The target is a CsbD family protein from a Betaproteobacteria bacterium.

Target sequence: MDWTLIEKNWAEYQLNAKARWTRLSREDLEAIGGKRDRLIARVREVYSLDEPQAREQVDAWQGALRKISPFK

Starting nanobody, numbered sequentially along its chain: QVQLQESGGGLVQAGGSLRLSCAASGSIRGIAAMGWYRQAPGKQRELVAHSFLTGFTEYADSVKGRFTISRDNAKNTVYLQMNSLKPEDTAVYYCNAFVFRRFSTLGEYWGQGTQVTVSS

Computed backbone of the complex, before any changes:
Amino acid sequence: MDWTLIEKNWAEYQLNAKARWTRLSREDLEAIGGKRDRLIARVREVYSLDEPQAREQVDAWQGALRKISPFK
Amino acid sequence: QVQLQESGGGLVQAGGSLRLSCAASGSIRGIAAMGWYRQAPGKQRELVAHSFLTGFTEYADSVKGRFTISRDNAKNTVYLQMNSLKPEDTAVYYCNAFVFRRFSTLGEYWGQGTQVTVSS
């Protein structure tokens, strides 16, 4: 799943992000707006991670979506 | 259309154990995450344990070391092993699941809850 597709369809992919990071609020997800850098920044803040740690989580999540989606 | 059915709740003495199960049924192509939340009377629902399909797990601090979440993906079932139970664990426990819908997105679903009562 590439980020262009995630961003264009963020209204539909907000629950994908919520499923991974249960501490992100609905308001957080709306403010992220499907932007990779915003997701990384918010995950960093909410989970008290440094930037490389948050980036690793977001990249792993992106890769897992392609692997686990039954609608590739 | 997905239904979640919890089981395994009940009355137990402090220090005891219970194992909760939650089976997902209906039109399921895959499950991205399953988890457990709880709500005591007069309190907000809180996370207990959450399992994302890659193996990532998250626990509330109050249950770490006592509760263990596990999944049987072949049965679309999540379990919560609750050990060393305390009266403050008394609550209705809800199963939660994020299920892949047709054409690429997730739906969020909740069970009806199962009561866990821990007596001192």
């Amino acid at each position: 799943m590439d980020w262009t597709l995630i961003e264009k369809n963020w209204a539909e992919y907000q629950l994908n992000a919520k499923a991974r990071w249960t501490r992100l609020s609905r308001e957080d997800l709306e403010a992220i707006g499907g932007k990779r850098d915003r997701l990384i920044a918010r995950v960093r803040e909410v989970y008290s991670l440094d930037e490389p740690q948050a980036r690793e989580q977001v990249d792993a999540w992106q890769g897992a979506l392609r692997k686990i989606s039954p609608f590739k | 259309q997905v239904q979640l059915q919890e089981s395994g709740g009940g009355l137990v003495q402090a220090g005891g154990s219970l194992r909760l199960s939650c089976a997902a049924s209906g039109s399921i192509r895959g499950i991205a995450a399953m988890g457990w939340y709880r709500q005591a009377p007069g309190k907000q629902r809180e996370l207990v344990a959450h399992s994302f399909l890659t193996g990532f797990t998250e626990y509330a601090d109050s249950v770490k070391g006592r509760f263990t979440i596990s999944r049987d993906n072949a049965k679309n079932t999540v379990y919560l092993q609750m050990n060393s139970l305390k009266p403050e664990d008394t609550a209705v426990y809800y199963c939660n699941a994020f299920v892949f819908r047709r054409f690429s997105t997730l739906g969020e679903y909740w069970g009806q809850g199962t009561q866990v009562t821990v007596s001192s």

Every structure and binding outcome here comes from computation, with no experimental measurement behind it.

## Design 1

Binder Ala32, in CDR1, has no consistent contact with the target. Does mutating Ala32 to Phe affect predicted binding?

Result: It seems to, and binding weakens sharply. No reliable complex emerges, perhaps because the large, rigid ring does not fit here. The starting design remains the parent.

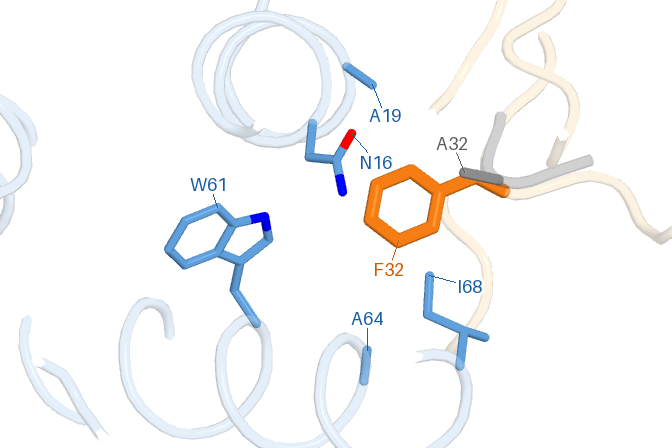
Ala32 to Phe near target Asn16, Ala19 and Ile68, with the old side chain gray, the new one orange and target residues blue. Each close-up shows one of several predicted models, with close polar atoms joined by dashes; some don't hold up in repeat predictions, and the text doesn't count them.

## Design 2

Binder Arg29 rests on target Pro70 and Phe71, while in CDR3, Phe98 meets target Lys18 and Ala19, and Leu106 meets target Leu15 and Asn16. Is predicted binding gained or reduced with Arg29 to Gln, Phe98 to Leu and Leu106 to Arg?

Result: Greatly reduced. The binder finds no convincing placement, and with several contact sites altered together, the cause cannot be singled out.

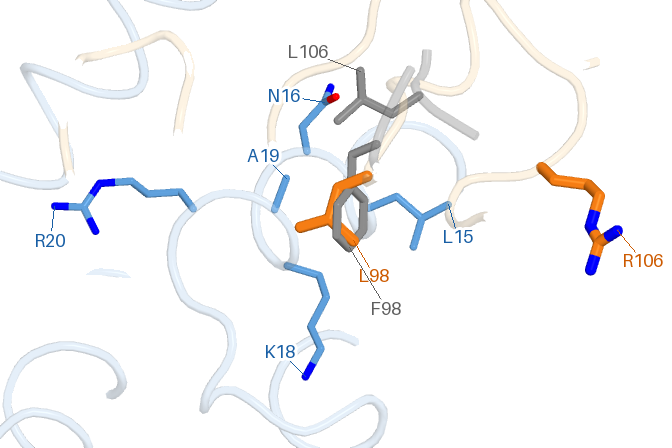
Phe98 to Leu and Leu106 to Arg, overlaid on the parent's pose, near target Leu15, Asn16, Lys18 and Ala19.

## Design 3

Binder Ala32 still lacks a steady partner. Up, down or flat: where does predicted binding go after Ala32 to Leu?

Result: Far up. Leu32 nestles against target Asn16, Ala19 and Ile68, although binder Arg29 loses target Phe71. Leucine probably fills a largely hydrophobic gap that alanine leaves empty and phenylalanine overcrowds. This design becomes the parent.

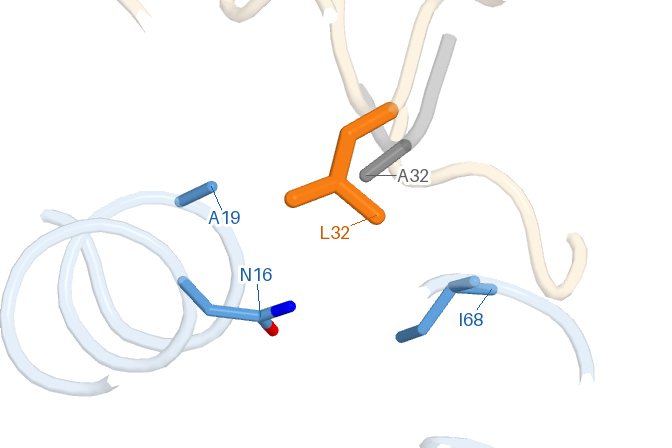
Ala32 to Leu beside target Asn16, Ala19 and Ile68.

## Design 4

In CDR2, binder His50 hydrogen-bonds to the backbone of target Ala19 and touches Thr22, while Phe56 lies against target Arg20. Binder Phe98 covers target Leu15, Lys18 and Ala19. Would swapping His50 to Thr, Phe56 to Asp and Phe98 to Val be a predicted upgrade?

Result: No, a major downgrade, with no dependable binding arrangement. Replacing all these rings with short side chains may remove too much contact surface.

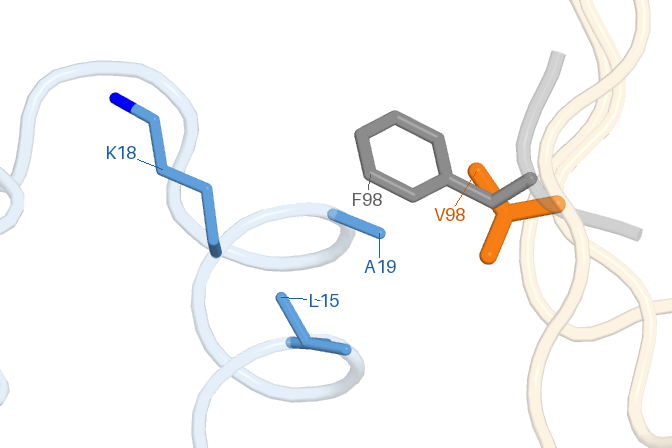
Phe98 to Val beside target Leu15, Lys18 and Ala19.

## Design 5

Binder Phe52, in CDR2, contacts target Ala19, Arg20 and Ile68, and Gly107 grazes target Leu15. Do Phe52 to Leu and Gly107 to Leu affect modelled binding?

Result: They seem to, and binding weakens. Leu52 keeps only target Arg20, and Leu107 still just brushes target Leu15. The added bulk at 107 buys no real contact, but either mutation could be responsible.

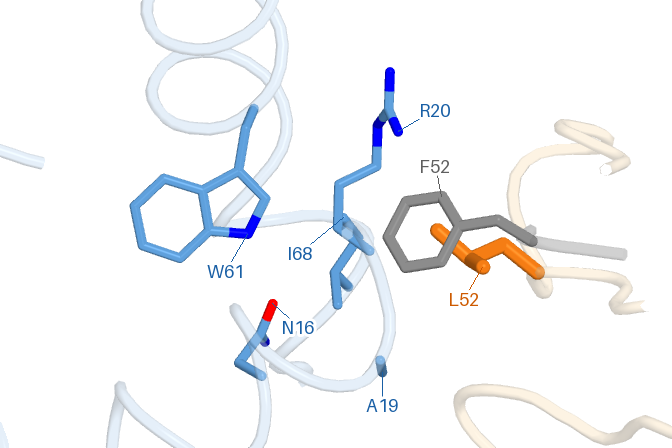
Phe52 to Leu near target Ala19, Arg20 and Ile68.

## Design 6

Binder His50 engages target Ala19 and Thr22, Phe56 leans on target Arg20, and Thr105 now has no regular partner. Is predicted binding gained or reduced with His50 to Leu, Phe56 to Asn and Thr105 to Tyr?

Result: Heavily reduced, leaving no trustworthy complex. Leucine's side chain cannot supply histidine's hydrogen bond, which may contribute, though the other mutations cloud the picture.

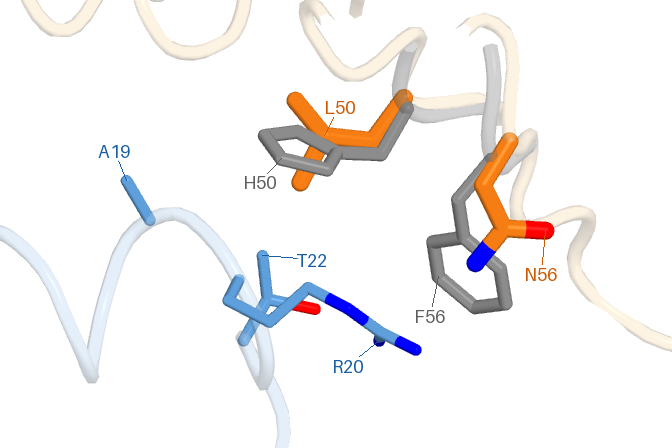
His50 to Leu and Phe56 to Asn, overlaid on the parent's pose, near target Ala19, Arg20 and Thr22.

## Design 7

Binder Leu32 sits among target Asn16, Ala19 and Ile68, while Thr105 makes no lasting contact. Is predicted binding up, down or flat after Leu32 to Ala and Thr105 to Arg?

Result: Down. Ala32 only skims target Ile68, and Arg105 finds no partner. Given design 3, reopening the gap at 32 is the likely cause.

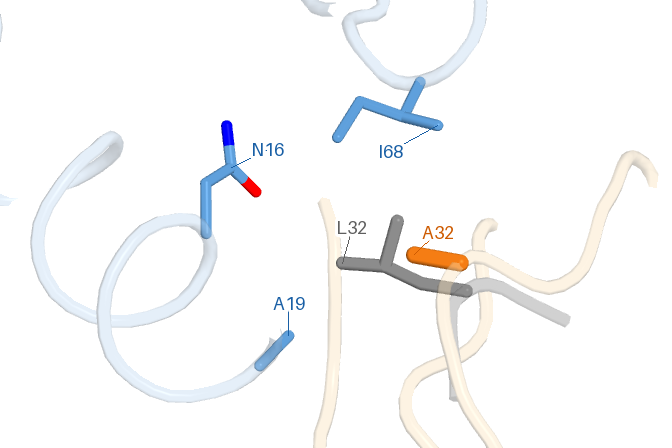
Leu32 to Ala beside target Asn16, Ala19 and Ile68.

## Design 8

Binder Phe98 lies across target Leu15, Lys18 and Ala19 on a helix. Suppose we swap Phe98 to Ile: is that an upgrade for computed binding?

Result: No, a steep downgrade. Ile98 keeps target Leu15 and Ala19 but loses Lys18, and a new hydrogen bond from binder Glu58 to target Tyr47 does not compensate. Hydrophobicity alone seems insufficient, and the ring's reach to lysine's carbon chain probably matters.

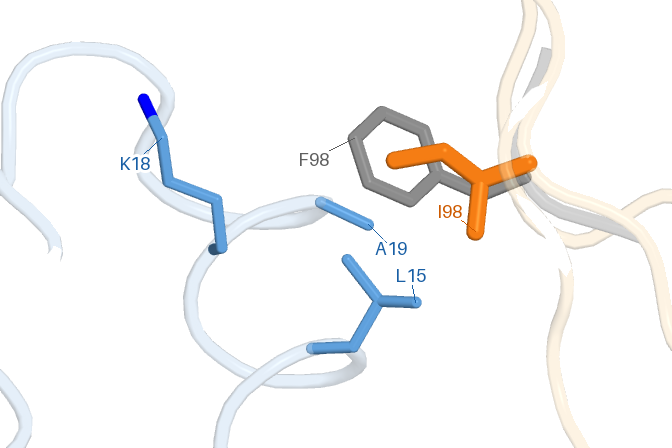
Phe98 to Ile beside target Leu15, Lys18 and Ala19.

## Design 9

Binder Leu32 touches target Asn16, Ala19 and Ile68, and Leu106 touches target Leu15 and Asn16. Do Leu32 to Gly and Leu106 to Ala affect predicted binding?

Result: They seem to, and binding weakens badly. The complex becomes too uncertain to describe, plausibly because both mutations strip nonpolar surface from around the same target helix.

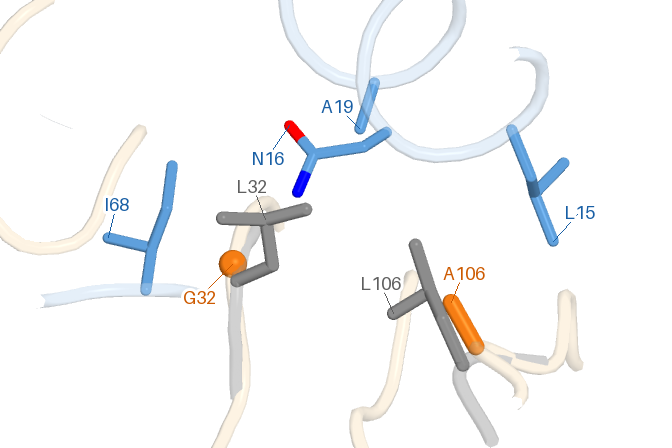
Leu32 to Gly and Leu106 to Ala, overlaid on the parent's pose, near target Leu15, Asn16, Ala19 and Ile68.

## Design 10

Binder Leu53, in CDR2, rests against target Ile68. Is modelled binding gained or reduced with Leu53 to Glu?

Result: Neither; it is about unchanged. Glu53 makes no steady contact, binder Leu32 loses target Ile68, and binder Phe100 loses target Pro70. The contacts do not explain why this costs so little. The parent is kept.

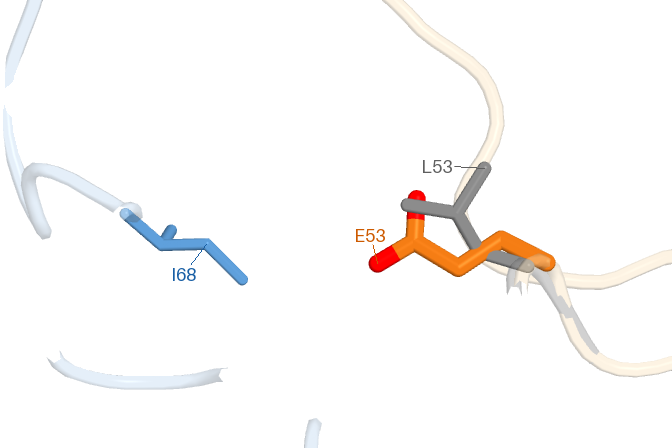
Leu53 to Glu near target Ile68.

## Design 11

Binder Phe52 meets target Ala19, Arg20 and Ile68, Phe56 shares that Arg20, and Leu106 meets target Leu15 and Asn16. Up, down or flat: how does predicted binding move after Phe52 to Ile, Phe56 to Tyr and Leu106 to Arg?

Result: Far down. Ile52 keeps only target Arg20, which Tyr56 also touches. Arg106 trades its packing for a hydrogen bond to the backbone of target Glu12. Lost nonpolar contact may be the cost, but no mutation is isolated.

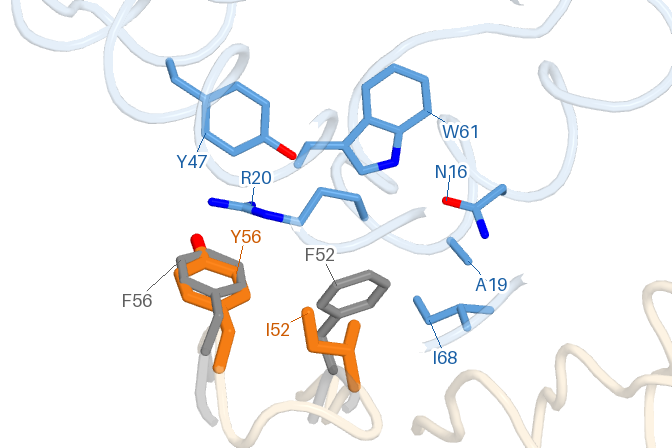
Phe52 to Ile and Phe56 to Tyr near target Ala19, Arg20 and Ile68.

## Design 12

Binder Glu58, in CDR2, forms a salt bridge with target Arg23, and Thr105 remains unpartnered. Would Glu58 to Asp with Thr105 to Arg be a predicted upgrade?

Result: Yes, an upgrade, and this becomes the parent. Asp58 keeps the bridge and now packs against target Arg23, while Arg105 pairs with target Glu12, as it did not in design 7. Binder Ala33 reaches target Ala19, and framework residues Tyr37 and Leu47 engage target Thr22. The shorter acid may let the binder sit closer, and the new charge pair may also help.

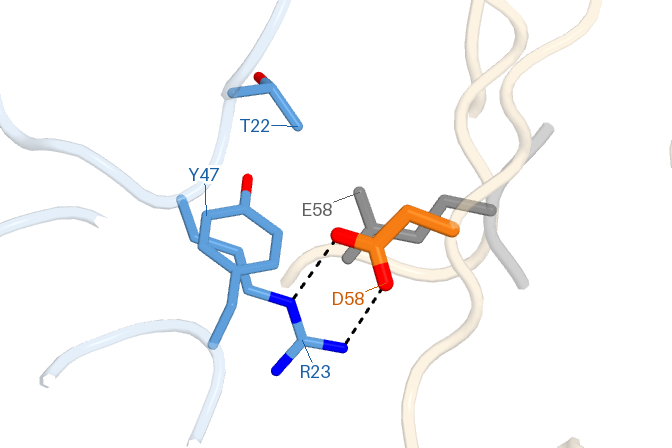
Glu58 to Asp near target Thr22, Arg23 and Tyr47.

## Design 13

In CDR3, binder Ser104 has no stable contact, Leu106 touches target Leu15 and Asn16, and Gly107 grazes that Leu15. Do Ser104 to Val, Leu106 to Val and Gly107 to Ala affect predicted binding?

Result: They seem to, and binding improves, so all are carried forward. Val104 tucks against target Glu12, Tyr13 and Leu65, its backbone hydrogen-bonding to Asn16. Val106 keeps target Leu15, which Ala107 and Phe98 no longer reach. Binder Arg102 gains a salt bridge to target Glu12, and Phe103 engages target Met1 and Ser69. The loop appears to settle around a new hydrophobic anchor, though the credit belongs to the set.

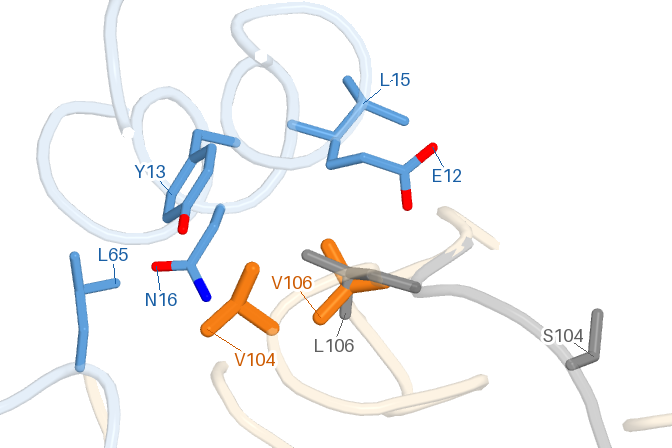
Ser104 to Val and Leu106 to Val, with the old binder overlaid on the new pose, near target Glu12, Tyr13, Leu15, Asn16 and Leu65.

## Design 14

Binder Ala33 touches target Ala19, and Phe100 spans target Ile68, Ser69, Pro70 and Phe71. Is computed binding gained or reduced with Ala33 to Met and Phe100 to Ala?

Result: Strongly reduced. The binder shifts, Met33 meets target Thr22 instead, and Ala100 retains only target Phe71. Binder Arg29 also loses its hydrogen bond to the backbone of target Pro70. Removing the ring, crowding position 33, or both may unseat the interface.

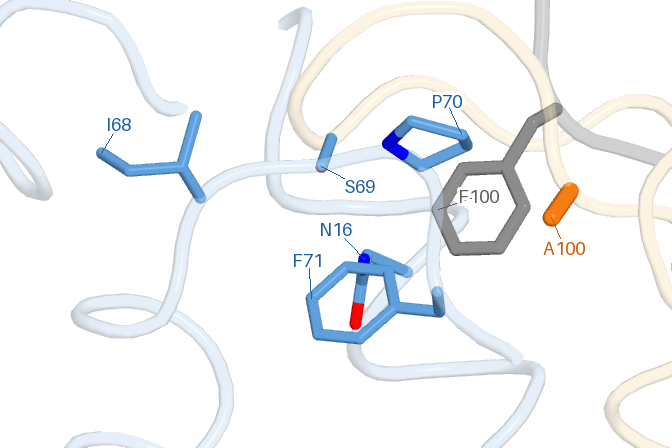
Phe100 to Ala beside target Ile68, Ser69, Pro70 and Phe71.

## Design 15

Binder Leu32 contacts target Asn16, Ala19 and Ile68, Asp58 pairs with target Arg23, and Val106 touches target Leu15. Is predicted binding up, down or flat after Leu32 to Pro, Asp58 to Glu and Val106 to Leu?

Result: Sharply down, with no credible placement. Earlier parents bound in the models with Glu58 and Leu106, so suspicion falls on proline, which is shorter than leucine and constrains the backbone.

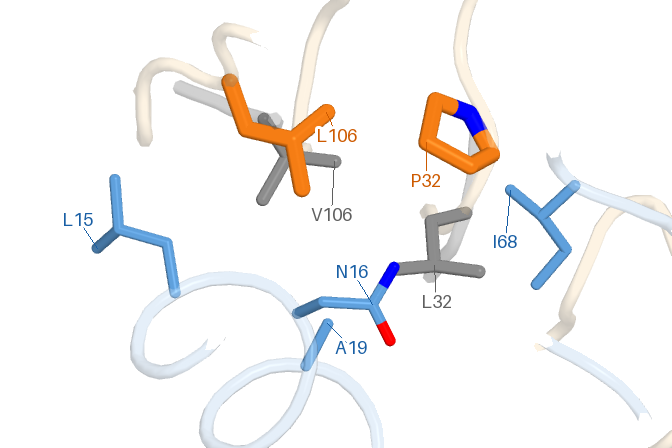
Leu32 to Pro and Val106 to Leu near target Leu15, Asn16, Ala19 and Ile68.

## Design 16

Binder Leu32 lies by target Asn16, Ala19 and Ile68, and Phe100 covers target Ile68 through Phe71. Suppose we swap Leu32 to Phe and Phe100 to Tyr: is that a predicted upgrade?

Result: No, a large downgrade, without a well-defined complex. Phe32 alone did similar damage in design 1, so this says little about Tyr100.

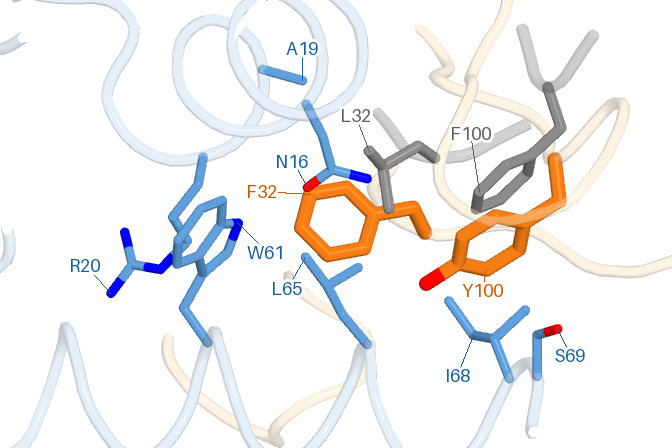
Leu32 to Phe and Phe100 to Tyr near target Asn16, Ala19, Ile68 and Ser69.

## Design 17

Binder Phe52 contacts target Ala19, Arg20 and Ile68. Does Phe52 to Pro affect predicted binding?

Result: It doesn't appear to, and the parent stays. Pro52 merely brushes target Ala19, while binder Phe56 picks up target Gln57. The contacts hardly explain this tolerance, but it suggests the ring at 52 is dispensable.

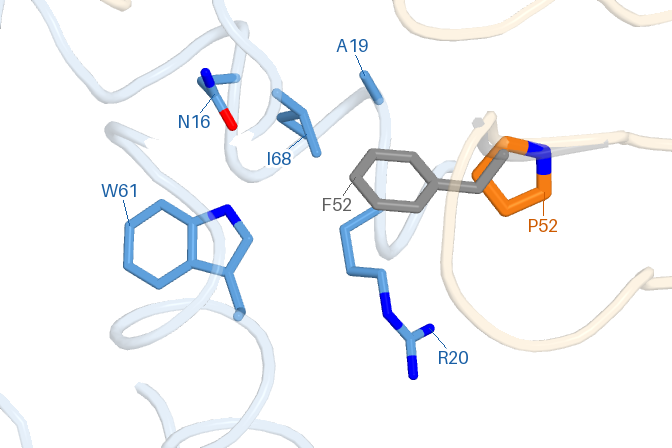
Phe52 to Pro near target Ala19, Arg20 and Ile68.

## Design 18

Binder Phe100 covers target Ile68 through Phe71, and Glu108 forms a salt bridge with target Arg26. Is modelled binding gained or reduced with Phe100 to Gly and Glu108 to Lys?

Result: Severely reduced. The binder shifts, with Gly100 just grazing target Phe71 and Lys108 skimming target Leu15 and Lys18. Losing the ring and bringing positive charge toward a basic patch could both hurt.

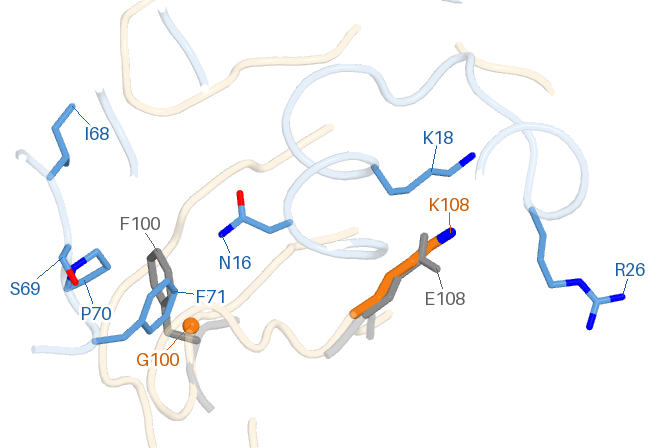
Phe100 to Gly and Glu108 to Lys near target Lys18, Arg26 and Ile68 through Phe71.

## Design 19

Binder His50 hydrogen-bonds to target Ala19 and touches Thr22, Phe52 meets target Ala19, Arg20 and Ile68, and Arg105 pairs with target Glu12. Up, down or flat: where is predicted binding after His50 to Tyr, Phe52 to Trp and Arg105 to Lys?

Result: Down. Tyr50 keeps target Thr22 but loses the hydrogen bond, Trp52 exchanges target Ile68 for Trp61, and Lys105 loses the salt bridge. Binder Tyr37 and Leu47 also leave target Thr22, so the larger rings may hold the framework away.

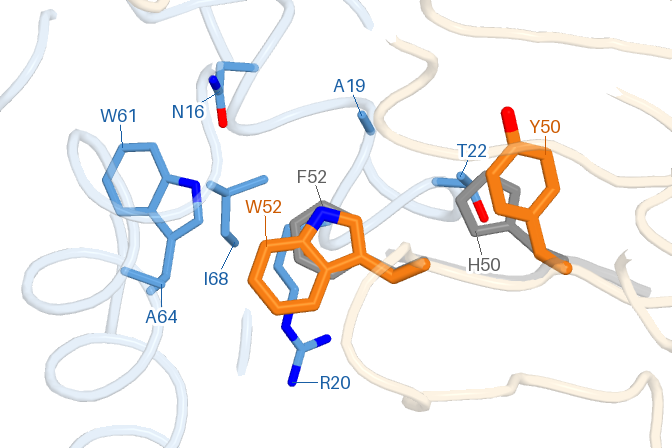
His50 to Tyr and Phe52 to Trp near target Ala19, Arg20, Thr22, Trp61 and Ile68.

## What this target wants

Design 13 is the best overall, with predicted binding far above the start. It carries Ala32 to Leu, Glu58 to Asp, Ser104 to Val, Thr105 to Arg, Leu106 to Val and Gly107 to Ala.

Final sequence: QVQLQESGGGLVQAGGSLRLSCAASGSIRGILAMGWYRQAPGKQRELVAHSFLTGFTDYADSVKGRFTISRDNAKNTVYLQMNSLKPEDTAVYYCNAFVFRRFVRVAEYWGQGTQVTVSS

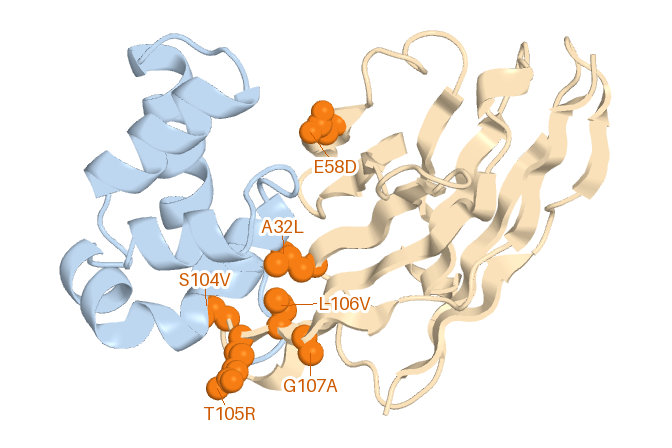
The final complex, with the target pale blue, the binder pale orange and side chains that differ from the start as orange spheres.

The predictions most clearly favor leucine at binder position 32, against target Asn16, Ala19 and Ile68, and phenylalanine at 98, across target Lys18 and Ala19. Evidence from combined mutations also supports binder Phe100 over target Ile68 through Phe71, compact hydrophobic residues at 104 and 106, and His50 bonded to the backbone of target Ala19.

Around this core, the models favor complementary charges: binder Asp58 with target Arg23, binder Arg102 and Arg105 with target Glu12, and binder Glu108 with target Arg26. Binder positions 52 and 53 tolerate proline and glutamate respectively, without gain. The predictions advise against phenylalanine or very small residues at 32 and isoleucine at 98, and, less certainly, against removing the ring at 100, replacing His50 or reversing the charge at 108.